The target is a DUF1285 domain-containing protein from Psychrobacter.

Target sequence: MSHSEQQQVTISSSLDSLSEFIKQESSDRRGRSIPPLDKWHPERQGEMDMVIKANGEWWHEGGKVSRQSLVDLFATVLWKEGTEQDPEYYLKTPVEKIRITVEDVPFLITEVNLIEQKEQNNSPVIEFITSTGDVVPLDDEHPLEMREYQGEQRPYIEVRFGMKGLISRNVLMHLIKLGELTEEAGQTSLTLRSGGKAYSVTVEN

Starting minibinder: QEDDEEDELLDLIEEAVEEVKEAIEAARSGDPGDIEALKEKLREAFREIFRKLFRRGSGRELRFIIWAFKILYAMVQNQ

In silico complex, binder last:
């Protein structure tokens, strides 16, 4: 079962579907159950006065959504379409999607942990957690980037399906302690090691 | 009073969120429970919330609450 060449082949349609769902859920001891958004192709579309602010707050009809459990629920069905220059954000179900507004990015990274790996090469993995409960390992599938927002360079990470999360200032301070800052040729770089690989972000001085 | 009634509605929704989370965790541990009973609980919670919103004549929170239940129902359907 554990060999990559002997990966389990699903045999029964409904039980195999539940087994795959449970397997995804068990990996989320540090994460959330995210629905199969990429398999939902709704034919109906609407819009809602919902704004995800650049600071991570959710506002509906000009009032802050203060119940975190509801924010967490809505975040599970966040979906992005369009281009990086003209992104479109939605909440999505199998039958409809509803347009919302996102000021910068839809996720905020509020926690970071260094996770020891028991079975692999024993190289620790840097793991981020969004304010709404997504667990995001730093690896090749979740790239870091520096990007300007309102005149300020900010660090972001890919969370899922092209949607990014802003790394909070507190988390950035922890990353600086975990990694190495270097300065060279008018640039400052932070290099982080995760899962045996090095990942770097660079800003101009 | 408008603020007190809104808090009651949000409390009902939060209770539904917790029930769905618990059901998903139970299914993950191999005890999926009674999915049809959970669906009926969600329908009753929605009916109660809809009646309260209708008596207020409010449409402002309606789309938000409908979407909360659409998401919850979709999560239960994936069990």
């Amino acid at each position: 079962m554990s060999h990559s060449e002997q990966q389990q082949v699903t045999i029964s349609s409904s039980l195999d579907s539940l087994s795959e769902f449970i397997k995804q859920e068990s990996s989320d001891r540090r994460g959330r159950s995210i629905p199969p958004l990429d398999k939902w192709h709704p034919e109906r579309q609407g819009e809602m006065d919902m704004v995800i602010k650049a600071n991570g707050e959710w506002w509906h009809e000009g009032g802050k959504v203060s119940r975190q459990s509801l924010v967490d629920l809505f975040a599970t069905v966040l979906w992005k379409e369009g281009t990086e220059q003209d992104p479109e954000y939605y909440l999505k179900t199998p039958v409809e999607k509803i347009r919302i507004t996102v000021e910068d990015v839809p996720f905020l990274i509020t926690e970071v942990n260094l996770i020891e790996q028991k079975e692999q090469n024993n190289s620790p993995v840097i793991e981020f957690i969004t304010s709404t409960g997504d667990v995001v390992p730093l690896d090749d599938e979740h790239p870091l980037e520096m990007r300007e927002y309102q005149g300020e360079q900010r660090p972001y990470i890919e969370v899922r399906f092209g949607m990014k999360g802003l790394i909070s200032r507190n988390v950035l301070m922890h990353l600086i302690k975990l990694g190495e800052l270097t300065e060279e040729a008018g640039q400052t770089s932070l290099t982080l090691r995760s899962g045996g690989k090095a990942y770097s972000v660079t800003v101009e001085n | 009073q408008e603020d007190d009634e809104e808090d009651e509605l949000l409390d009902l929704i939060e209770e539904a969120v917790e029930e769905v989370k618990e059901a998903i965790e139970a299914a993950r541990s191999g005890d999926p429970g009674d999915i049809e009973a959970l669906k009926e609980k969600l329908r009753e919670a929605f009916r109660e919330i809809f009646r309260k919103l209708f008596r207020r004549g409010s449409g402002r929170e309606l789309r938000f609450i409908i979407w909360a239940f659409k998401i919850l129902y979709a999560m239960v359907q994936n069990q």

All structures and binding changes described here are computational predictions, not experimental observations.

If E6F+E22A+E44R+K70R is applied to the starting binder, predicted binding goes up. On the binder's third helix, Arg70 keeps the salt bridge that lysine made with target Glu96, though it sits near the like-charged target Arg44. The other three positions make no steady contact before or after, and the pose shifts, so the contacts leave the gain unexplained. This variant becomes the reference, the design on which further substitutions are made and judged.

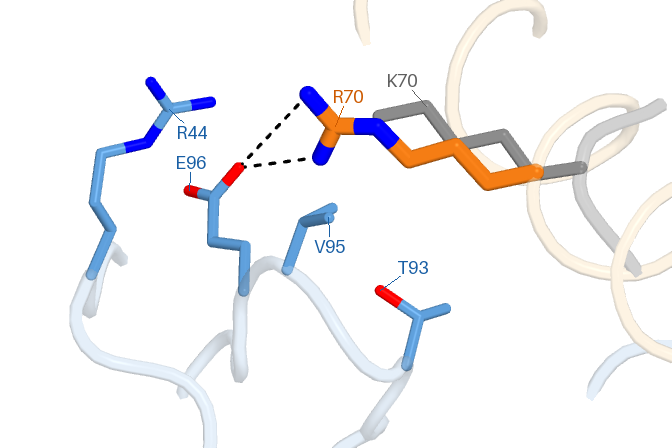
K70R beside target Arg44, Thr93, Val95 and Glu96, with the old side chain in gray, the new one in orange and target residues in blue. In every panel, a dashed line is a polar contact in that particular model; the text counts only contacts that most of the models share.

L10I, on the first helix, is computed to be unfavorable for binding. Leucine packs against target Arg67, and isoleucine reaches target Leu70 as well. But binder Asp7 loses its salt bridge and backbone hydrogen bond to Arg67, which may cost more than the extra packing is worth. Leucine stays.

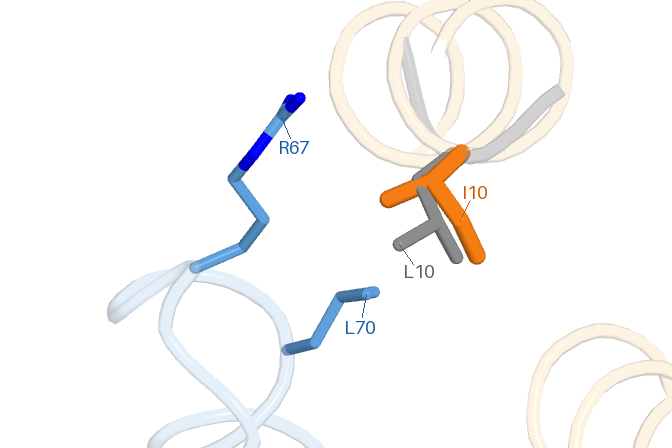
L10I with target Arg67 and Leu70.

L10F leaves the binder holding the target less tightly, the model predicts. The ring also touches target Arg67 and Leu70, but the pose moves and binder Arg60 loses its salt bridge to target Glu61. More hydrophobic bulk does not seem to help here, and the reference is unchanged.

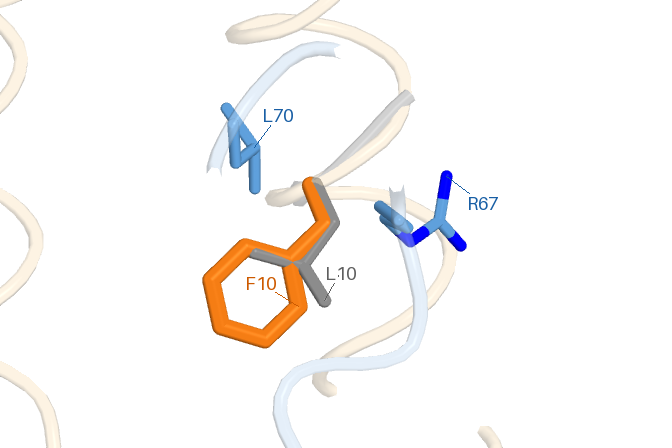
L10F with target Arg67 and Leu70.

With R63N+W67E+L72F+M75I, expected binding drops sharply, and the model cannot place the binder with confidence. In the reference, binder Trp67 lies against a broad target patch including Met48, Phe74, Leu91 and Ile98, while Arg63 pairs with target Glu96. Binder Leu72 and, faintly, Met75 touch target Leu73. Putting a charge in place of the large ring is a plausible cause, though no substitution can be singled out. All four are dropped.

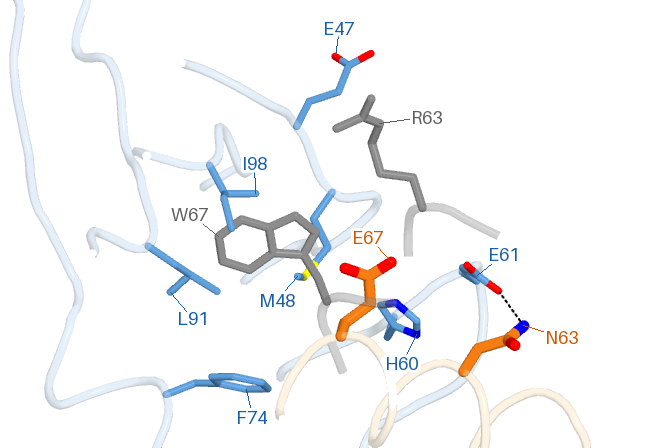
W67E and R63N with target Glu47, Met48, His60, Glu61, Phe74, Leu91 and Ile98.

A74G has an unfavorable predicted effect. On the third helix, alanine rests against target Trp40, whereas glycine only grazes target residues 93 to 95 in a shifted pose. Removing the methyl group probably gives up useful packing and may loosen the helix, so alanine is retained.

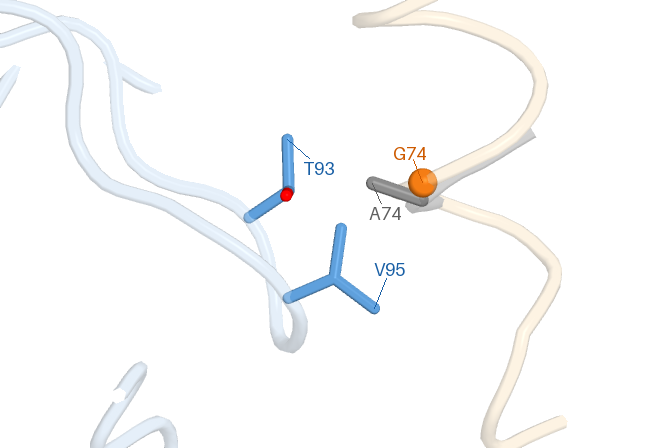
A74G with target Thr93 and Val95.

I13F+R28M+P32W+R70Y probably leaves the binder binding far less tightly, with no reliable pose. It replaces binder Ile13, which packs on target Leu70, and Arg70, whose salt bridge to target Glu96 tyrosine cannot make. Binder Arg28 and Pro32 have little or no contact to lose. Blame cannot be apportioned, and the set is discarded.

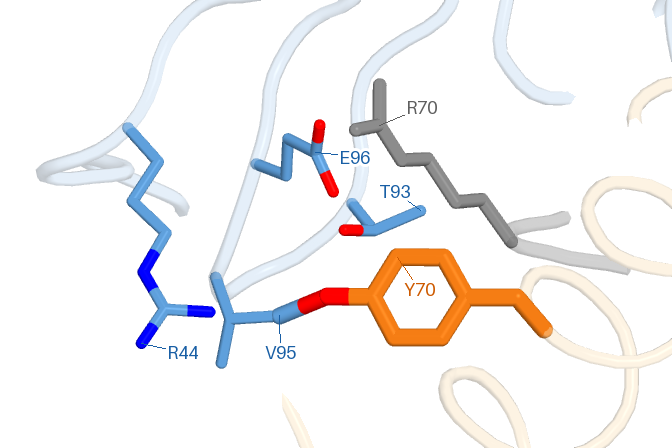
R70Y with target Arg44, Thr93, Val95 and Glu96.

If the binder takes G33L+D34E+R63N+L72V, modelled binding goes down. Binder Arg63 packs on target Met48 and Ile98 and pairs with Glu96, but the shorter, neutral asparagine just brushes Glu47 and Met48. Valine at 72 still touches target Leu73, and loop positions 33 and 34 stay off the interface. Losing the arginine is the likeliest explanation, though it is not tested alone. None is kept.

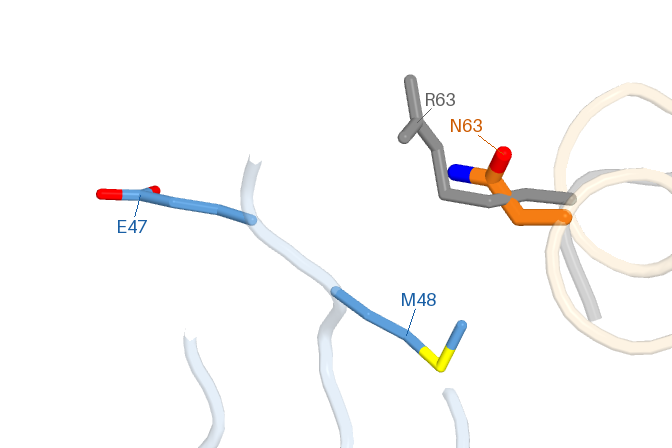
R63N with target Glu47 and Met48.

L10Q is predicted to be strongly favorable. Where leucine only packed on target Arg67, glutamine hydrogen-bonds to the backbone of target Lys64, Ser66 and Arg67, and packs on Val65, Arg67 and Leu70. The pose adjusts, bringing binder Phe6 onto target Gly63 and Val65, although the salt bridges from binder Glu14 and Arg60 disappear. This target loop apparently offers backbone groups that an amide can satisfy and leucine, isoleucine and phenylalanine cannot. The variant is the new reference.

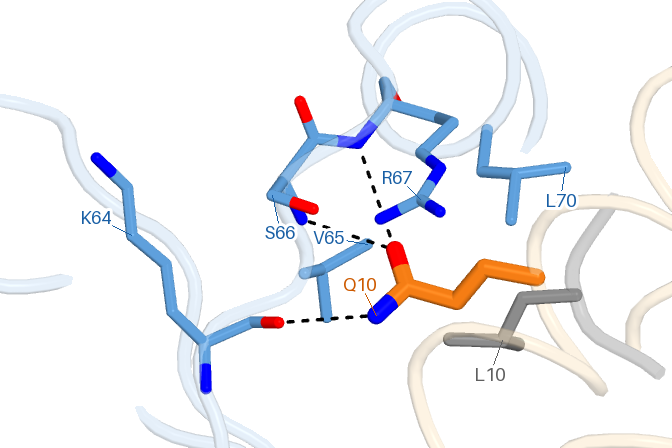
L10Q with target Lys64, Val65, Ser66, Arg67 and Leu70.

D11E+E14T+K39R+F64Y is expected to leave the binder much more weakly bound, and no trustworthy pose emerges. In the reference, binder Asp11 pairs with target Arg67, Glu14 hydrogen-bonds to target Ser69, and Lys39 makes no steady contact. Binder Phe64 nestles among target Met50, His60, Val65, Leu70 and Phe74, a mostly nonpolar site that may not welcome a hydroxyl. With several contacts disturbed together, the cause is uncertain. The reference stands.

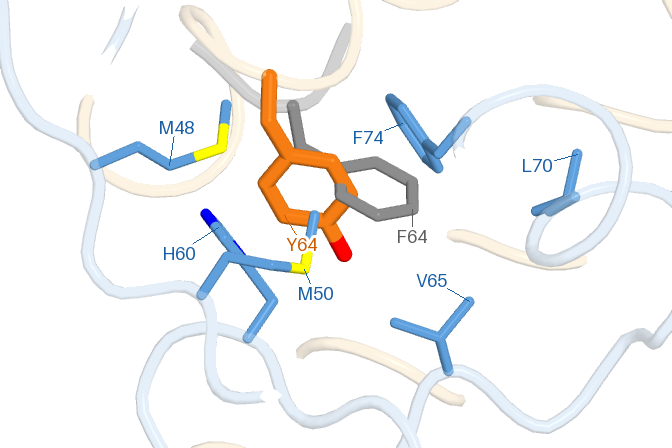
F64Y with target Met48, Met50, His60, Val65, Leu70 and Phe74.

Applying D11N+R28E+F64Y+F69Y sends predicted binding steeply down. Binder Asn11 makes a hydrogen bond to target Arg67 in place of a salt bridge, and Tyr64 loses target Met50 and Leu70 as the pose shifts. Binder Glu28 gains a hydrogen bond to target Ser33, while position 69 stays out of contact. The lost charge and poorer packing could both contribute, and the variant is set aside.

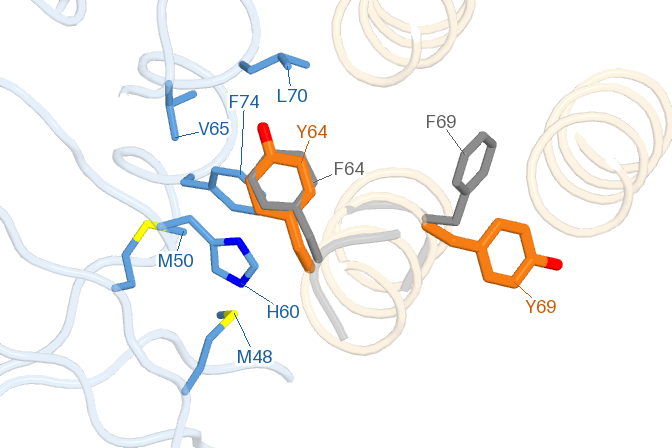
F64Y and F69Y, with target Met48, Met50, His60, Val65, Leu70 and Phe74.

A74V comes out as favorable in the model. Alanine, in the current pose, only skims target Ile22, whereas valine packs against target Pro35 and Trp40. The pose shifts and binder Ala68 comes away from target Phe74. Together with the glycine result, this suggests a hydrophobic niche that rewards filling. Val74 joins the reference.

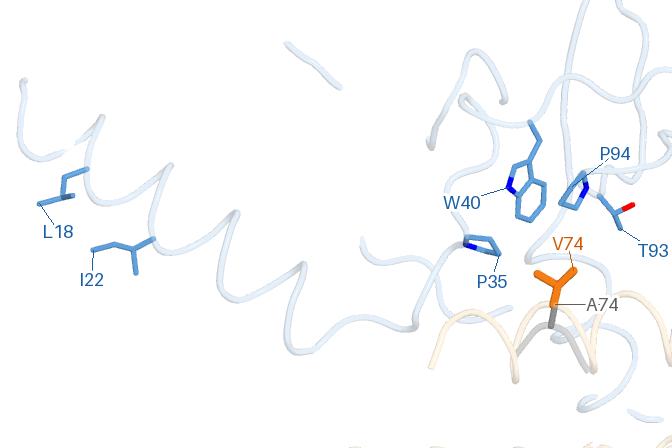
A74V with target Leu18, Ile22, Pro35, Trp40, Thr93 and Pro94.

R60H probably leaves the binder binding about as tightly. On the third helix, arginine packs on target Glu61 and hydrogen-bonds to its backbone. Histidine also packs and hydrogen-bonds there, which may explain the even trade. Arginine stays.

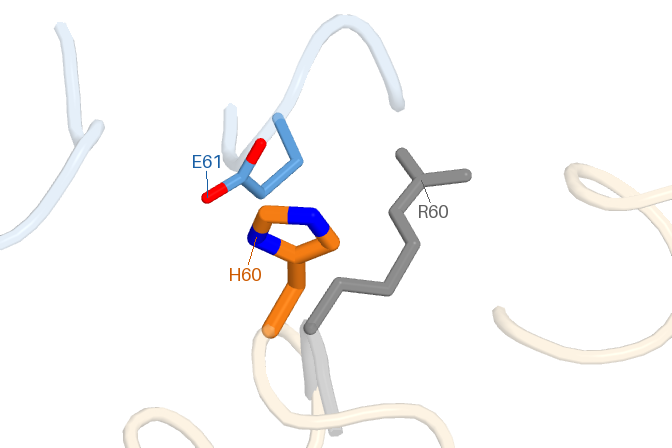
R60H with target Glu61.

If E18A is made, computed binding stays roughly flat. This first-helix glutamate hardly touches target Ser69 and alanine has no steady contact, so little seems to be at stake. The substitution is not adopted.

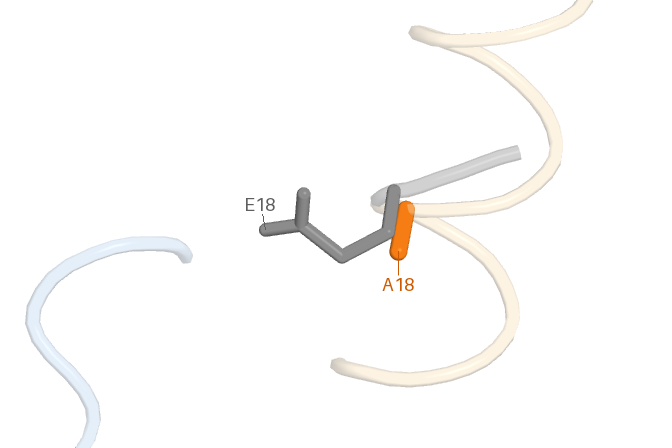
E18A, with no target residue close enough to be drawn.

Q10F+I13L+R60H+F64Y is predicted to be highly unfavorable. Binder Phe10 cannot make glutamine's backbone hydrogen bonds, Phe6 leaves target Gly63 and Val65, and Tyr64 also loses Val65. Binder Leu13 still packs on target Leu70, and His60 on Glu61, though without a hydrogen bond. The earlier single substitutions make the loss of Gln10 a strong suspect, but tyrosine may add to it. The reference holds.

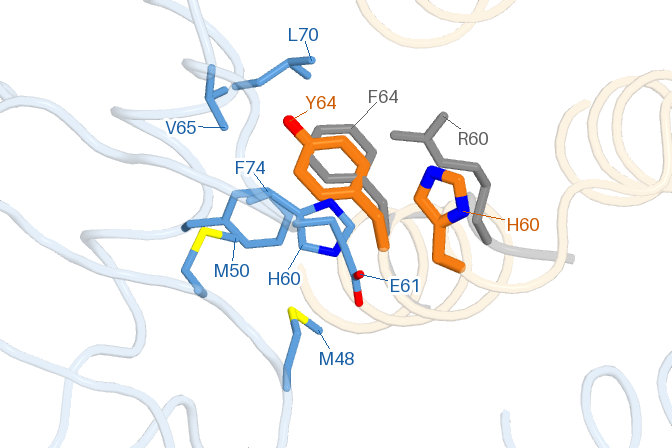
F64Y and R60H with target Met48, Met50, His60, Glu61, Val65, Leu70 and Phe74.

F6K+D11T+R60G+F64M leaves the binder far less tightly bound in the prediction. Binder Lys6 abandons the ring's packing on target residues 63 to 65, Thr11 loses the salt bridge to target Arg67, and Gly60 scarcely reaches target Glu61. Binder Met64 misses target Met50 and Leu70. The pose shifts, and Asp7 and Gln10 lose hydrogen bonds to Arg67 too. The damage looks widely spread, and nothing is carried forward.

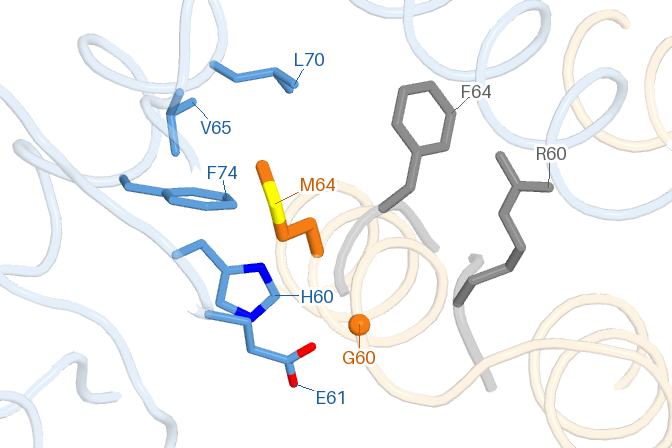
F64M and R60G with target His60, Glu61, Val65, Leu70 and Phe74.

With E2W+E18N+G33I+K41L, modelled binding goes up. Near the start of the first helix, Glu2 has no steady contact, but tryptophan packs on target His60 and Glu61 and hydrogen-bonds to their backbone. Binder Arg60 adds a backbone hydrogen bond to His60, and Arg63 and Ala68 regain target Ile98 and Phe74, respectively. The other three new residues stay clear of the target, so Trp2 is the likely, though unproven, contributor. All four enter the reference.

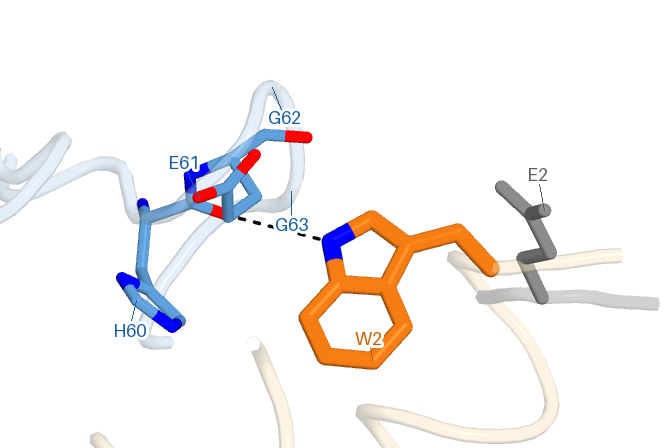
E2W with target His60, Glu61, Gly62 and Gly63.

D3N+R70F+Y73I+Q77P is computed to be very unfavorable. Binder Phe70 trades the salt bridge with target Glu96 for packing on Thr93, and Ile73 touches target Leu18 where tyrosine touched Leu15. Binder Pro77 loses glutamine's contacts with target Ser19 and Ile22 and may distort the end of the helix. Position 3 only grazes the target either way. Several of these changes could matter, and the set is rejected.

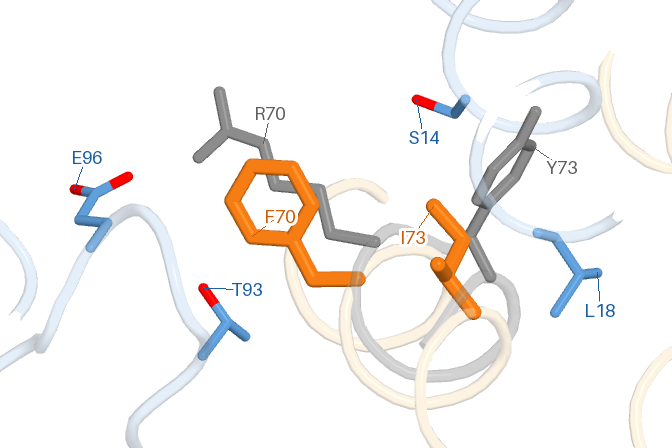
Y73I and R70F with target Ser14, Leu18, Thr93 and Glu96.

The best design overall carries E2W+E6F+L10Q+E18N+E22A+G33I+K41L+E44R+K70R+A74V. It has a confidently modelled interface and is predicted to bind far better than the starting binder.

Final sequence: QWDDEFDELQDLIEEAVNEVKAAIEAARSGDPIDIEALKELLRRAFREIFRKLFRRGSGRELRFIIWAFRILYVMVQNQ

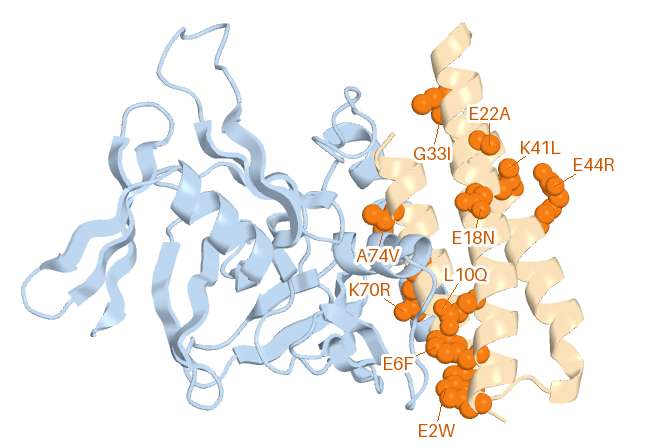
The whole final complex, with the target in pale blue, the binder in pale orange and the side chains that differ from the start as orange spheres.

The predictions favor a binder that grips this target with its first and third helices. On the first, the clearest preference is glutamine at 10, hydrogen-bonding to the backbone of the target's 64 to 67 loop. Around it, the best design has acidic residues at 7 and 11 for target Arg67, Glu14 for target Ser69 and Ile13 for target Leu70. Aromatic rings at 2 and 6 cover target residues between His60 and Val65, although neither is tested alone.

On the third helix, the predictions favor a hydrophobic face. Binder Phe64 sits among target Met50, Val65, Leu70 and Phe74, Trp67 lies against Leu91 and Ile98, Ile71 and Leu72 meet Leu73, and Val74 packs by Pro35 and Trp40. The best design also keeps a long side chain at 63 and a positive one at 70, facing target Glu96. Position 60 accepts arginine or histidine, and position 18 appears tolerant.

The model argues against hydrophobic residues at 10 and glycine at 74. On weaker evidence, since they appear only in combinations, it also disfavors tyrosine or methionine at 64, glutamate at 67, asparagine at 63, proline at 77 and removing the charge at 11 or 70.